The target was the sulfur relay protein TusB/DsrH from Paraglaciecola.

Target sequence: MILHKISTSPFTHLALQHCLQRIDEIDALLLTQDAVYAVMHQTLNSKLAELDSVFVLKEDAEARGVHVKSNHIQLISYAEFVDLSLEYEKVMSW

Starting nanobody, numbered sequentially along the chain: EVQLVESGGGVVQPGGSLRLSCAASGFAIGGAIMYWYRQAAGIERELIASIYRSGVTLYVDSVKGRFTISRDNSENTMYLQMNSLRAEDTGLYYCTAKILNRSPERRRSTTYWGQGTLVTVSS

In silico complex, binder last:
């Protein structure tokens, strides 16, 4: 089980798109920094809804004025991210 | 034969407390990701609390500080302690288990649901 961390905007970079092509069903996705804008991306947001575990770093969403409206995406604090990383074998940055 | 049985629902006044239980059989709850959902009439089911295999707990903002998810692996039972209950907490509460298949050929999860226990908060 891998926690995939994305930090770049899907509007300017392909990291999230490449991650979604390789992510395993049992893996989790964490959107940090500019990657939080993915919840506003028309096509990628629907792909996020198909994943079992999608997280958004609360501090990064708040700093950018991004509001998460989906029931399938959980806002987490940085402290919660650190704790949650113990659930996974590896954190992979894209 | 995975089974999840919720209990402990009932009628309570605002400000009151309830403790829900989810007794699991057919798997060890320490090896699964466990959730509580609730569903009010006319609304989609809402994830409200989760407890991960590592023991990490997550809550939605509307219940933070009032609700506590916990588990007892020796009793194979998950709990939800609900304090300071409000009318908007009224609904059908479900426990769920996400069981991870770690087989090299088929890395999949399977989600199992209980039947729900009703919580009514009325003045």
């Amino acid at each position: 089980m891998i926690l995939h961390k994305i930090s770049t905007s899907p509007f300017t970079h392909l990291a999230l798109q490449h991650c979604l092509q390789r992510i395993d069903e049992i893996d989790a996705l964490l959107l940090t920094q500019d990657a939080v804008y993915a919840v506003m991306h028309q096509t990628l947001n629907s792909k996020l809804a198909e994943l079992d575990s999608v997280f958004v770093l609360k501090e990064d969403a708040e700093a950018r004025g991004v509001h998460v409206k989906s029931n399938h995406i959980q806002l987490i604090s940085y402290a919660e991210f650190v704790d949650l990383s113990l659930e996974y074998e590896k954190v992979m940055s894209w | 034969e995975v089974q999840l049985v919720e209990s402990g629902g009932g009628v309570v006044q605002p400000g009151g407390s309830l403790r829900l239980s989810c007794a699991a059989s057919g798997f060890a709850i320490g090896g699964a990701i466990m959730y509580w959902y609730r569903q009010a009439a006319g609304i989609e089911r809402e994830l409200i609390a989760s407890i991960y295999r590592s023991g990490v707990t997550l809550y939605v903002d509307s219940v933070k500080g009032r609700f506590t998810i916990s588990r007892d692996n020796s009793e194979n039972t998950m709990y939800l302690q609900m304090n300071s209950l409000r009318a908007e907490d009224t609904g059908l509460y479900y426990c769920t288990a996400k069981i991870l298949n770690r087989s090299p050929e088929r890395r999949r999860s399977t989600t199992y649901w209980g039947q729900g226990t009703l919580v009514t908060v009325s003045s």

All structures and binding outcomes described here were predicted by computation, and none was measured.

## Design 1

The substitutions p.Ser54Asp/p.Arg108Tyr changed two binder loops. Ser54 in CDR2 had hydrogen-bonded to target Glu87 through both backbone and side chain, while Arg108 in CDR3 had only grazed target Glu25 and Ile26. Predicted binding was far weaker, and the starting design was kept. No reliable bound structure emerged. Repulsion between aspartate and target Glu87 was a plausible cause, although the substitutions were not tested separately.

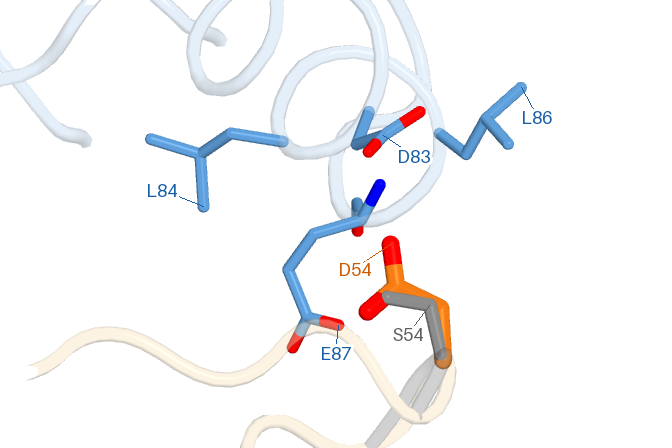
The p.Ser54Asp substitution is overlaid on the earlier pose near target Asp83 and Glu87, with the old side chain gray, the new one orange and target residues blue. The close-ups each come from a single predicted structure, whose polar contacts are dashed; a bond that most other predictions lack is treated as absent in the text.

## Design 2

In CDR2, p.Ser50Met/p.Tyr52Pro replaced a serine that brushed target Gln74 and a tyrosine that rested against target Leu84 and Glu87. Predicted affinity decreased sharply, and both were discarded. The complex could not be modelled with confidence. Proline removed an aromatic ring and may have distorted the loop, while methionine may have added crowding.

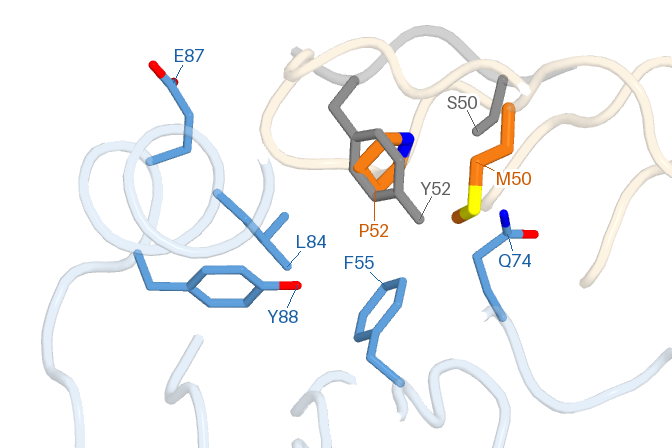
The pair p.Ser50Met/p.Tyr52Pro is shown with target Gln74, Leu84 and Glu87.

## Design 3

The substitution p.Leu58Phe enlarged a CDR2 residue lying against target Ile76 and Glu80. It was computed to be unfavorable, so leucine stayed. Phenylalanine kept both contacts and reached target Leu84, and binder Ser50 gained a hydrogen bond to target Gln74, but binder Arg53 lost its bond to the backbone of target Glu87. The ring may have shifted the loop at a cost exceeding those gains.

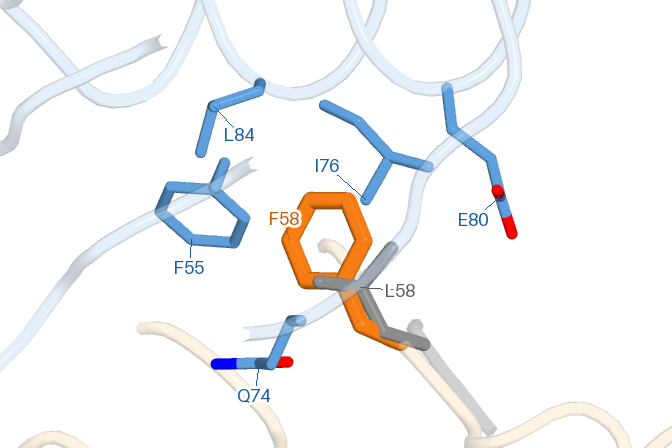
Target Ile76, Glu80 and Leu84 are drawn around p.Leu58Phe.

## Design 4

With p.Arg53Met, CDR2 gave up an arginine that touched target Met1 and Glu87 and formed hydrogen bonds and a salt bridge with the latter. Predicted affinity was essentially unchanged, and the substitution was not adopted. Methionine preserved the packing and the hydrogen bond from its own backbone, suggesting that the salt bridge contributed little.

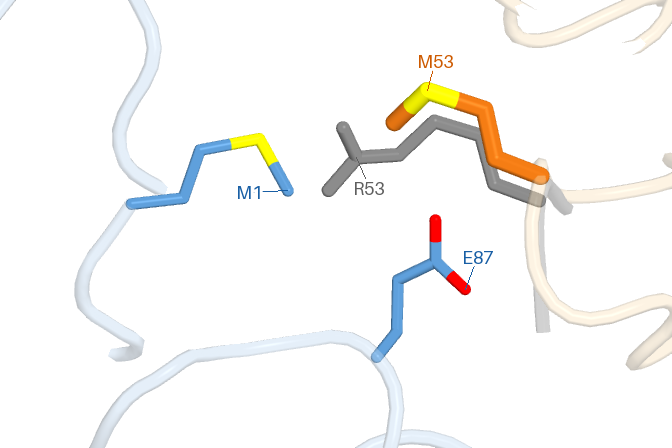
The p.Arg53Met site appears beside target Met1 and Glu87.

## Design 5

In CDR3, p.Arg108Asn shortened a side chain in marginal contact with target Glu25 and Ile26. Predicted binding remained similar, and arginine was retained. Asparagine made equally slight contact, as would suit a peripheral position.

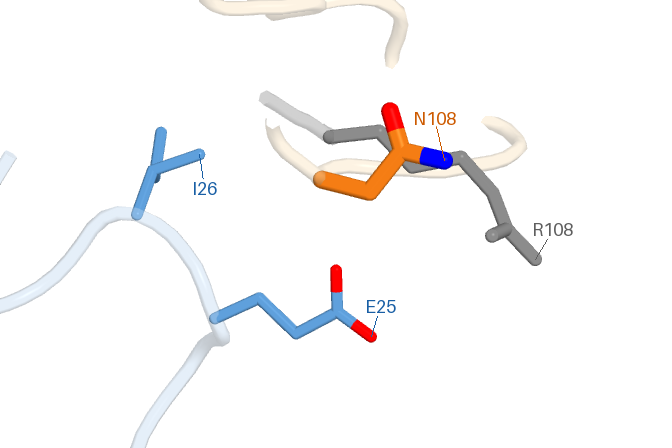
Target Glu25 and Ile26 are shown with p.Arg108Asn.

## Design 6

The substitution p.Leu100Phe introduced a ring where a CDR3 leucine had met target Met1 and Ile26. It was computed to be neutral and was set aside. Phenylalanine covered the same residues, and binder Ser50 gained a hydrogen bond to target Gln74. This nonpolar patch apparently accepted either hydrophobic side chain.

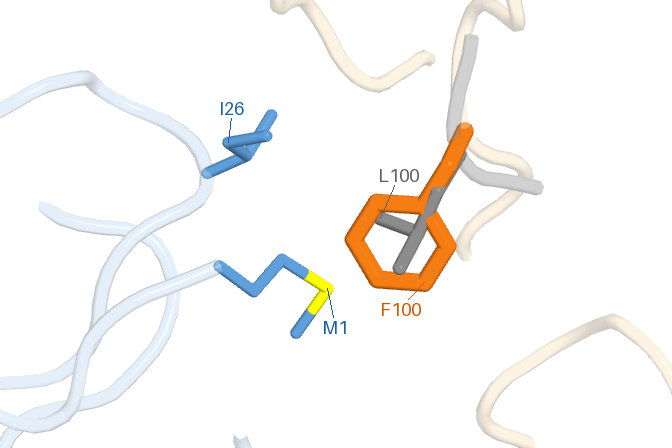
The p.Leu100Phe site is drawn with target Met1 and Ile26.

## Design 7

The CDR2 valine replaced in p.Val56Tyr had leaned against target Asp83. Predicted affinity hardly moved, so valine stayed. Tyrosine also reached target Leu84 and Glu87, and binder Arg107 gained a salt bridge to target Glu89. However, binder Arg53 lost its contact with target Met1 and its hydrogen bonds to target Glu87, so gains and losses may have cancelled.

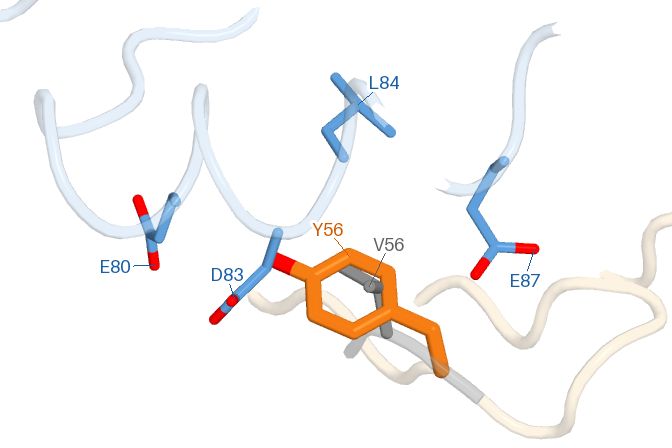
Target Asp83, Leu84 and Glu87 appear around p.Val56Tyr.

## Design 8

In p.Tyr52Leu, an aliphatic side chain replaced the CDR2 ring that lay against target Leu84 and Glu87. This was expected to reduce affinity and was dropped. Leucine only skimmed target Phe55, Leu84 and Tyr88. Although new contacts formed elsewhere, binder Arg53 again lost its packing with target Met1 and its hydrogen bonds to target Glu87. Hydrophobicity alone seemed insufficient without the reach and flat face of a ring.

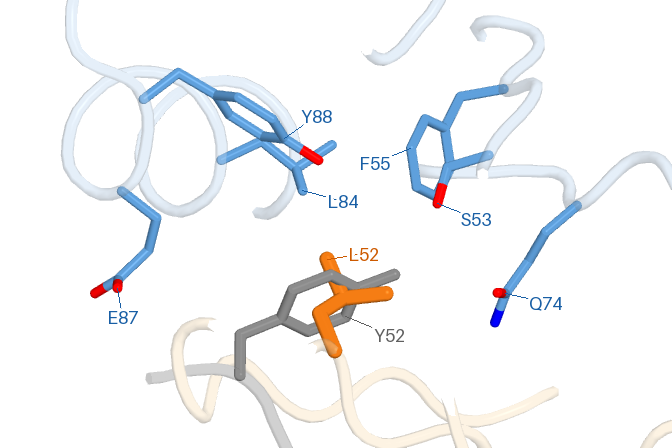
The p.Tyr52Leu site is shown with target Phe55, Leu84, Glu87 and Tyr88.

## Design 9

The substitution p.Arg107Lys conserved the charge of a CDR3 residue resting on target Ile26. Predicted binding was about as strong as before, and arginine remained. Lysine kept that contact and added a salt bridge to target Asp24. Such pairs compete with water, which may explain the lack of benefit.

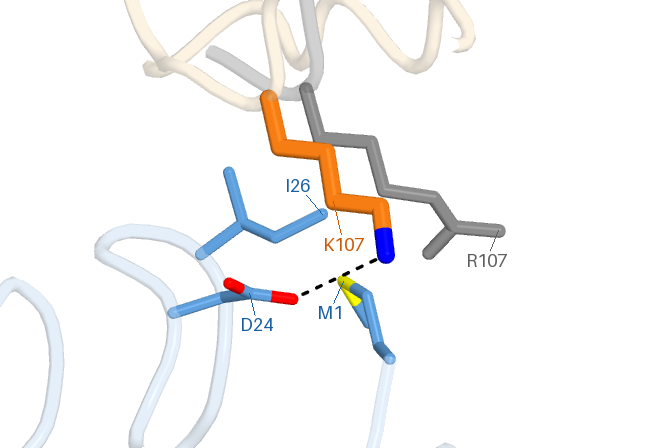
Target Asp24 and Ile26 are drawn beside p.Arg107Lys.

## Design 10

Applied alone, p.Tyr52Pro removed the CDR2 ring from target Leu84 and Glu87. It was computed to be highly unfavorable and was rejected. No dependable binding arrangement was found. Proline was thus sufficient to produce a loss like that in design 2, probably by removing packing while constraining the backbone.

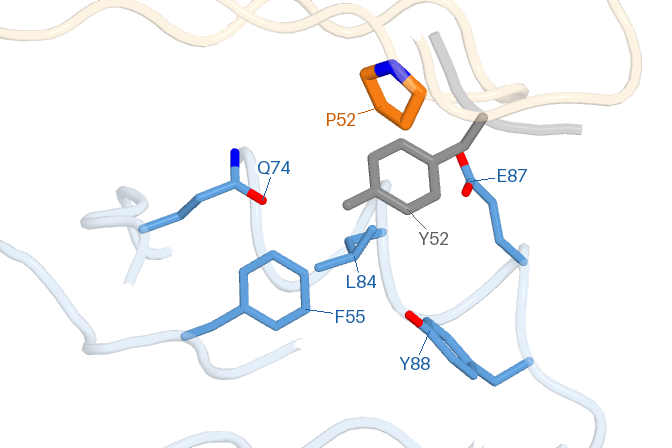
The p.Tyr52Pro site appears with target Phe55, Leu84 and Glu87.

## Design 11

In CDR1, p.Ile29Val trimmed a residue with no persistent target contact. Predicted affinity held steady, and isoleucine was kept. Valine also stayed clear of the target, so the missing carbon presumably mattered little.

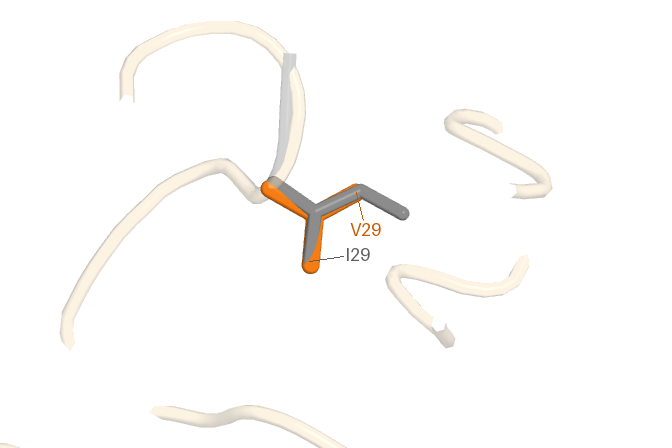
The p.Ile29Val site is shown with no target residue near enough to draw.

## Design 12

The substitution p.Ser50His enlarged the CDR2 residue that lightly touched target Gln74. Predicted binding was weaker, so serine stayed. Histidine made no better contact, while binder Arg53 lost its packing with target Met1 and binder Lys98 its hydrogen bond to target Ser53. The extra bulk may have nudged the partners out of alignment.

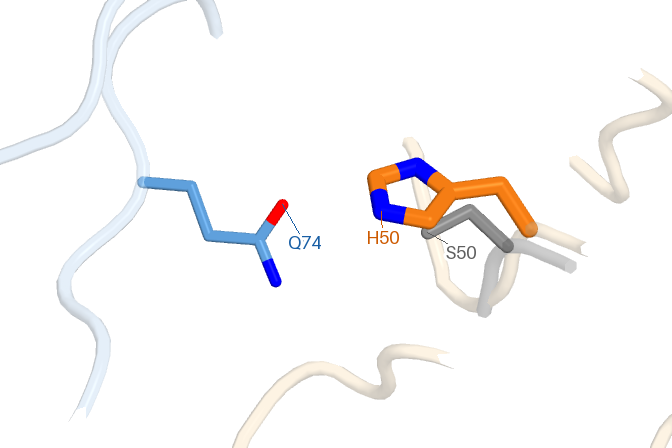
Target Gln74 is drawn next to p.Ser50His.

## Design 13

The pair p.Arg53Leu/p.Arg108Asn removed the CDR2 arginine engaged with target Met1 and Glu87 and the CDR3 arginine skirting target Glu25 and Ile26. No appreciable change in affinity was predicted, and the starting nanobody remained the best design so far. Binder Leu53 retained only its backbone hydrogen bond to target Glu87, and binder Asn108 stayed peripheral. Neither positive charge appeared essential.

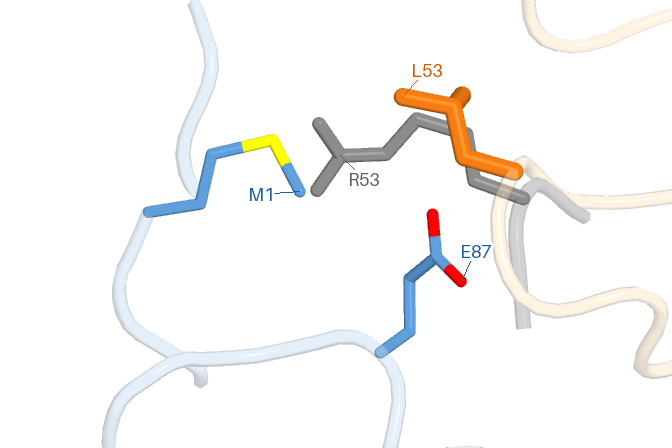
The p.Arg53Leu site is shown beside target Met1 and Glu87.

## Design 14

In CDR2, p.Ser54Phe replaced the serine whose hydroxyl and backbone both hydrogen-bonded to target Glu87. Predicted affinity increased, making this the best design so far. Phenylalanine kept the backbone bond and packed against the glutamate. Binder Gly55 and Val56 added backbone hydrogen bonds to that same residue, and Val56 also packed against it, although binder Arg53 lost its packing and salt bridge there. The likely benefit was a loop that cradled target Glu87 with its main chain, whose NH groups are well suited to binding a carboxylate.

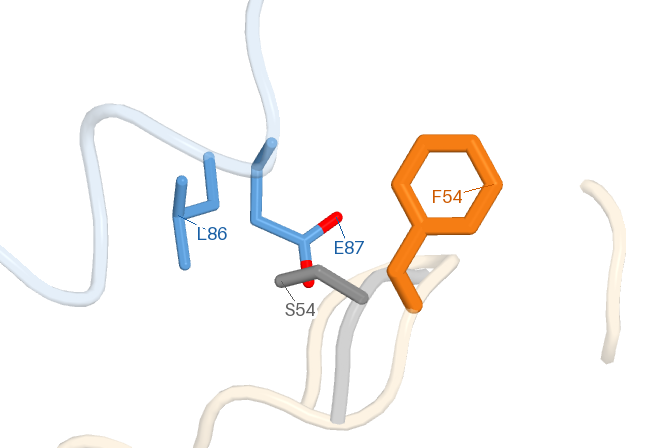
Target Leu86 and Glu87 appear with p.Ser54Phe.

## Design 15

The substitutions p.Tyr52Phe/p.Lys98Arg/p.Arg108Lys were added to design 14. Binder Tyr52 had contacted target Leu84 and Glu87; in CDR3, Lys98 had hydrogen-bonded to target Ser53, and Arg108 had grazed target Glu25 and Ile26. The combination was computed to be favorable, and all three were carried forward.

Binder Phe52 kept the ring contacts and added target Phe55. Binder Arg98 retained the bond to target Ser53, gained packing and a salt bridge with target Asp52, and hydrogen-bonded to the backbone of target Glu25. Binder Lys108 remained marginal. Elsewhere, binder Ser50 bonded to target Gln74, and binder Val56 reached target Leu84. Both closer nonpolar packing and arginine's ability to bridge several acceptors could have helped, but their effects could not be separated.

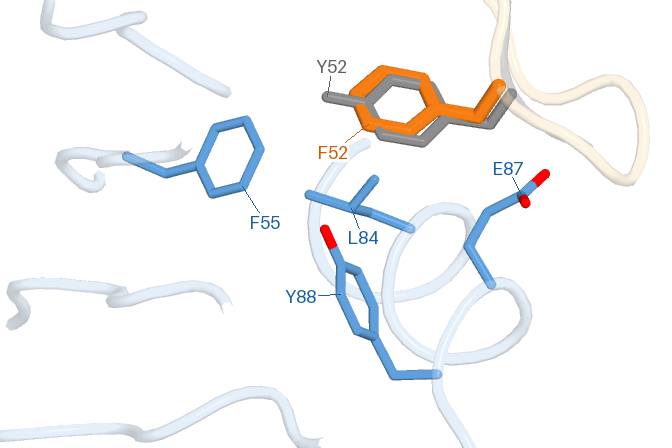
The p.Tyr52Phe site is drawn with target Phe55, Leu84, Glu87 and Tyr88.

## Design 16

Built on design 15, p.Leu100Phe/p.Arg102Leu altered two CDR3 residues facing target Met1 and Ile26, where the leucine had packed and the arginine had scarcely touched. Predicted binding was stronger, and both substitutions were kept. Binder Phe100 maintained both contacts, while binder Leu102 settled against target Met1, probably covering the hydrophobic patch more fully. The neutral result of design 6 hinted that Leu102 mattered, but the background differed and Leu102 was never tested alone.

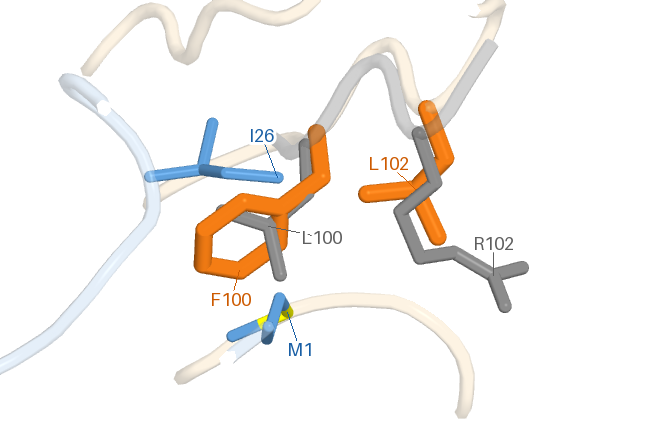
Target Met1 and Ile26 are shown with p.Leu100Phe/p.Arg102Leu.

## Design 17

In CDR3 of design 16, p.Phe100Trp/p.Lys108Arg replaced the ring lying on target Met1 and Ile26 and the lysine brushing target Glu25 and Ile26. Predicted affinity decreased, and neither was retained. Binder Trp100 kept the packing and hydrogen-bonded to target Asp52, while binder Arg108 packed against target Glu25. Binder Arg98 exchanged its bond to the backbone of target Glu25 for one to that of target Asp52. The larger indole may have disturbed this network, but the contacts did not clearly explain the loss.

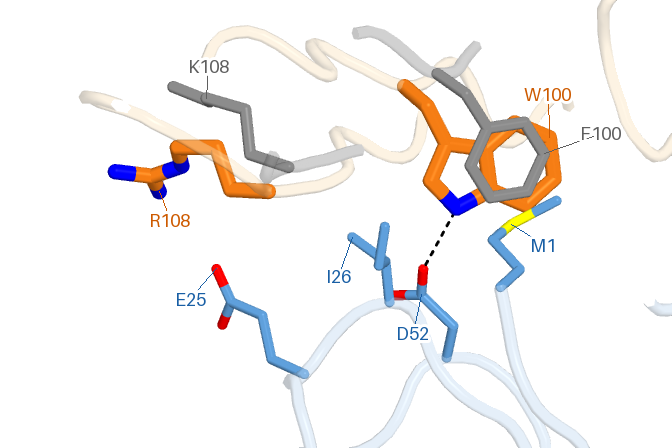
The pair p.Phe100Trp/p.Lys108Arg appears with target Met1, Glu25, Ile26 and Asp52.

## What the predictions favored

Design 16 was the best overall, with far stronger predicted binding than the starting nanobody. It carried p.Tyr52Phe/p.Ser54Phe/p.Lys98Arg/p.Leu100Phe/p.Arg102Leu/p.Arg108Lys.

Final sequence: EVQLVESGGGVVQPGGSLRLSCAASGFAIGGAIMYWYRQAAGIERELIASIFRFGVTLYVDSVKGRFTISRDNSENTMYLQMNSLRAEDTGLYYCTARIFNLSPERRKSTTYWGQGTLVTVSS

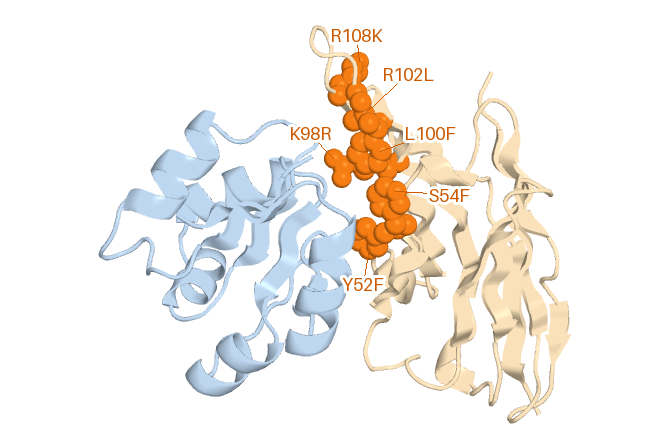
The whole final complex is shown with the target pale blue, the binder pale orange and the side chains that differ from the start as orange spheres.

In CDR2, the predictions favored an aromatic ring at position 52 against target Phe55, Leu84 and Glu87, and phenylalanine at 54, with the backbone of binder residues 53 to 56 holding target Glu87. In CDR3, the favored combinations placed arginine at 98 beside target Asp52 and Ser53, and phenylalanine at 100 and leucine at 102 over the patch formed by target Met1 and Ile26. Framework Asp61 and Lys64 supplied salt bridges to target Lys58 and Glu80, respectively, though neither was varied.

The binder changes to avoid were proline or leucine at 52, bulkier rings at 50 and 58 and, less certainly because they came in pairs, aspartate at 54 and tryptophan at 100. The side chain at 53 was comparatively forgiving. Overall, nonpolar fit and backbone hydrogen bonding appeared to matter more to predicted affinity than an isolated salt bridge.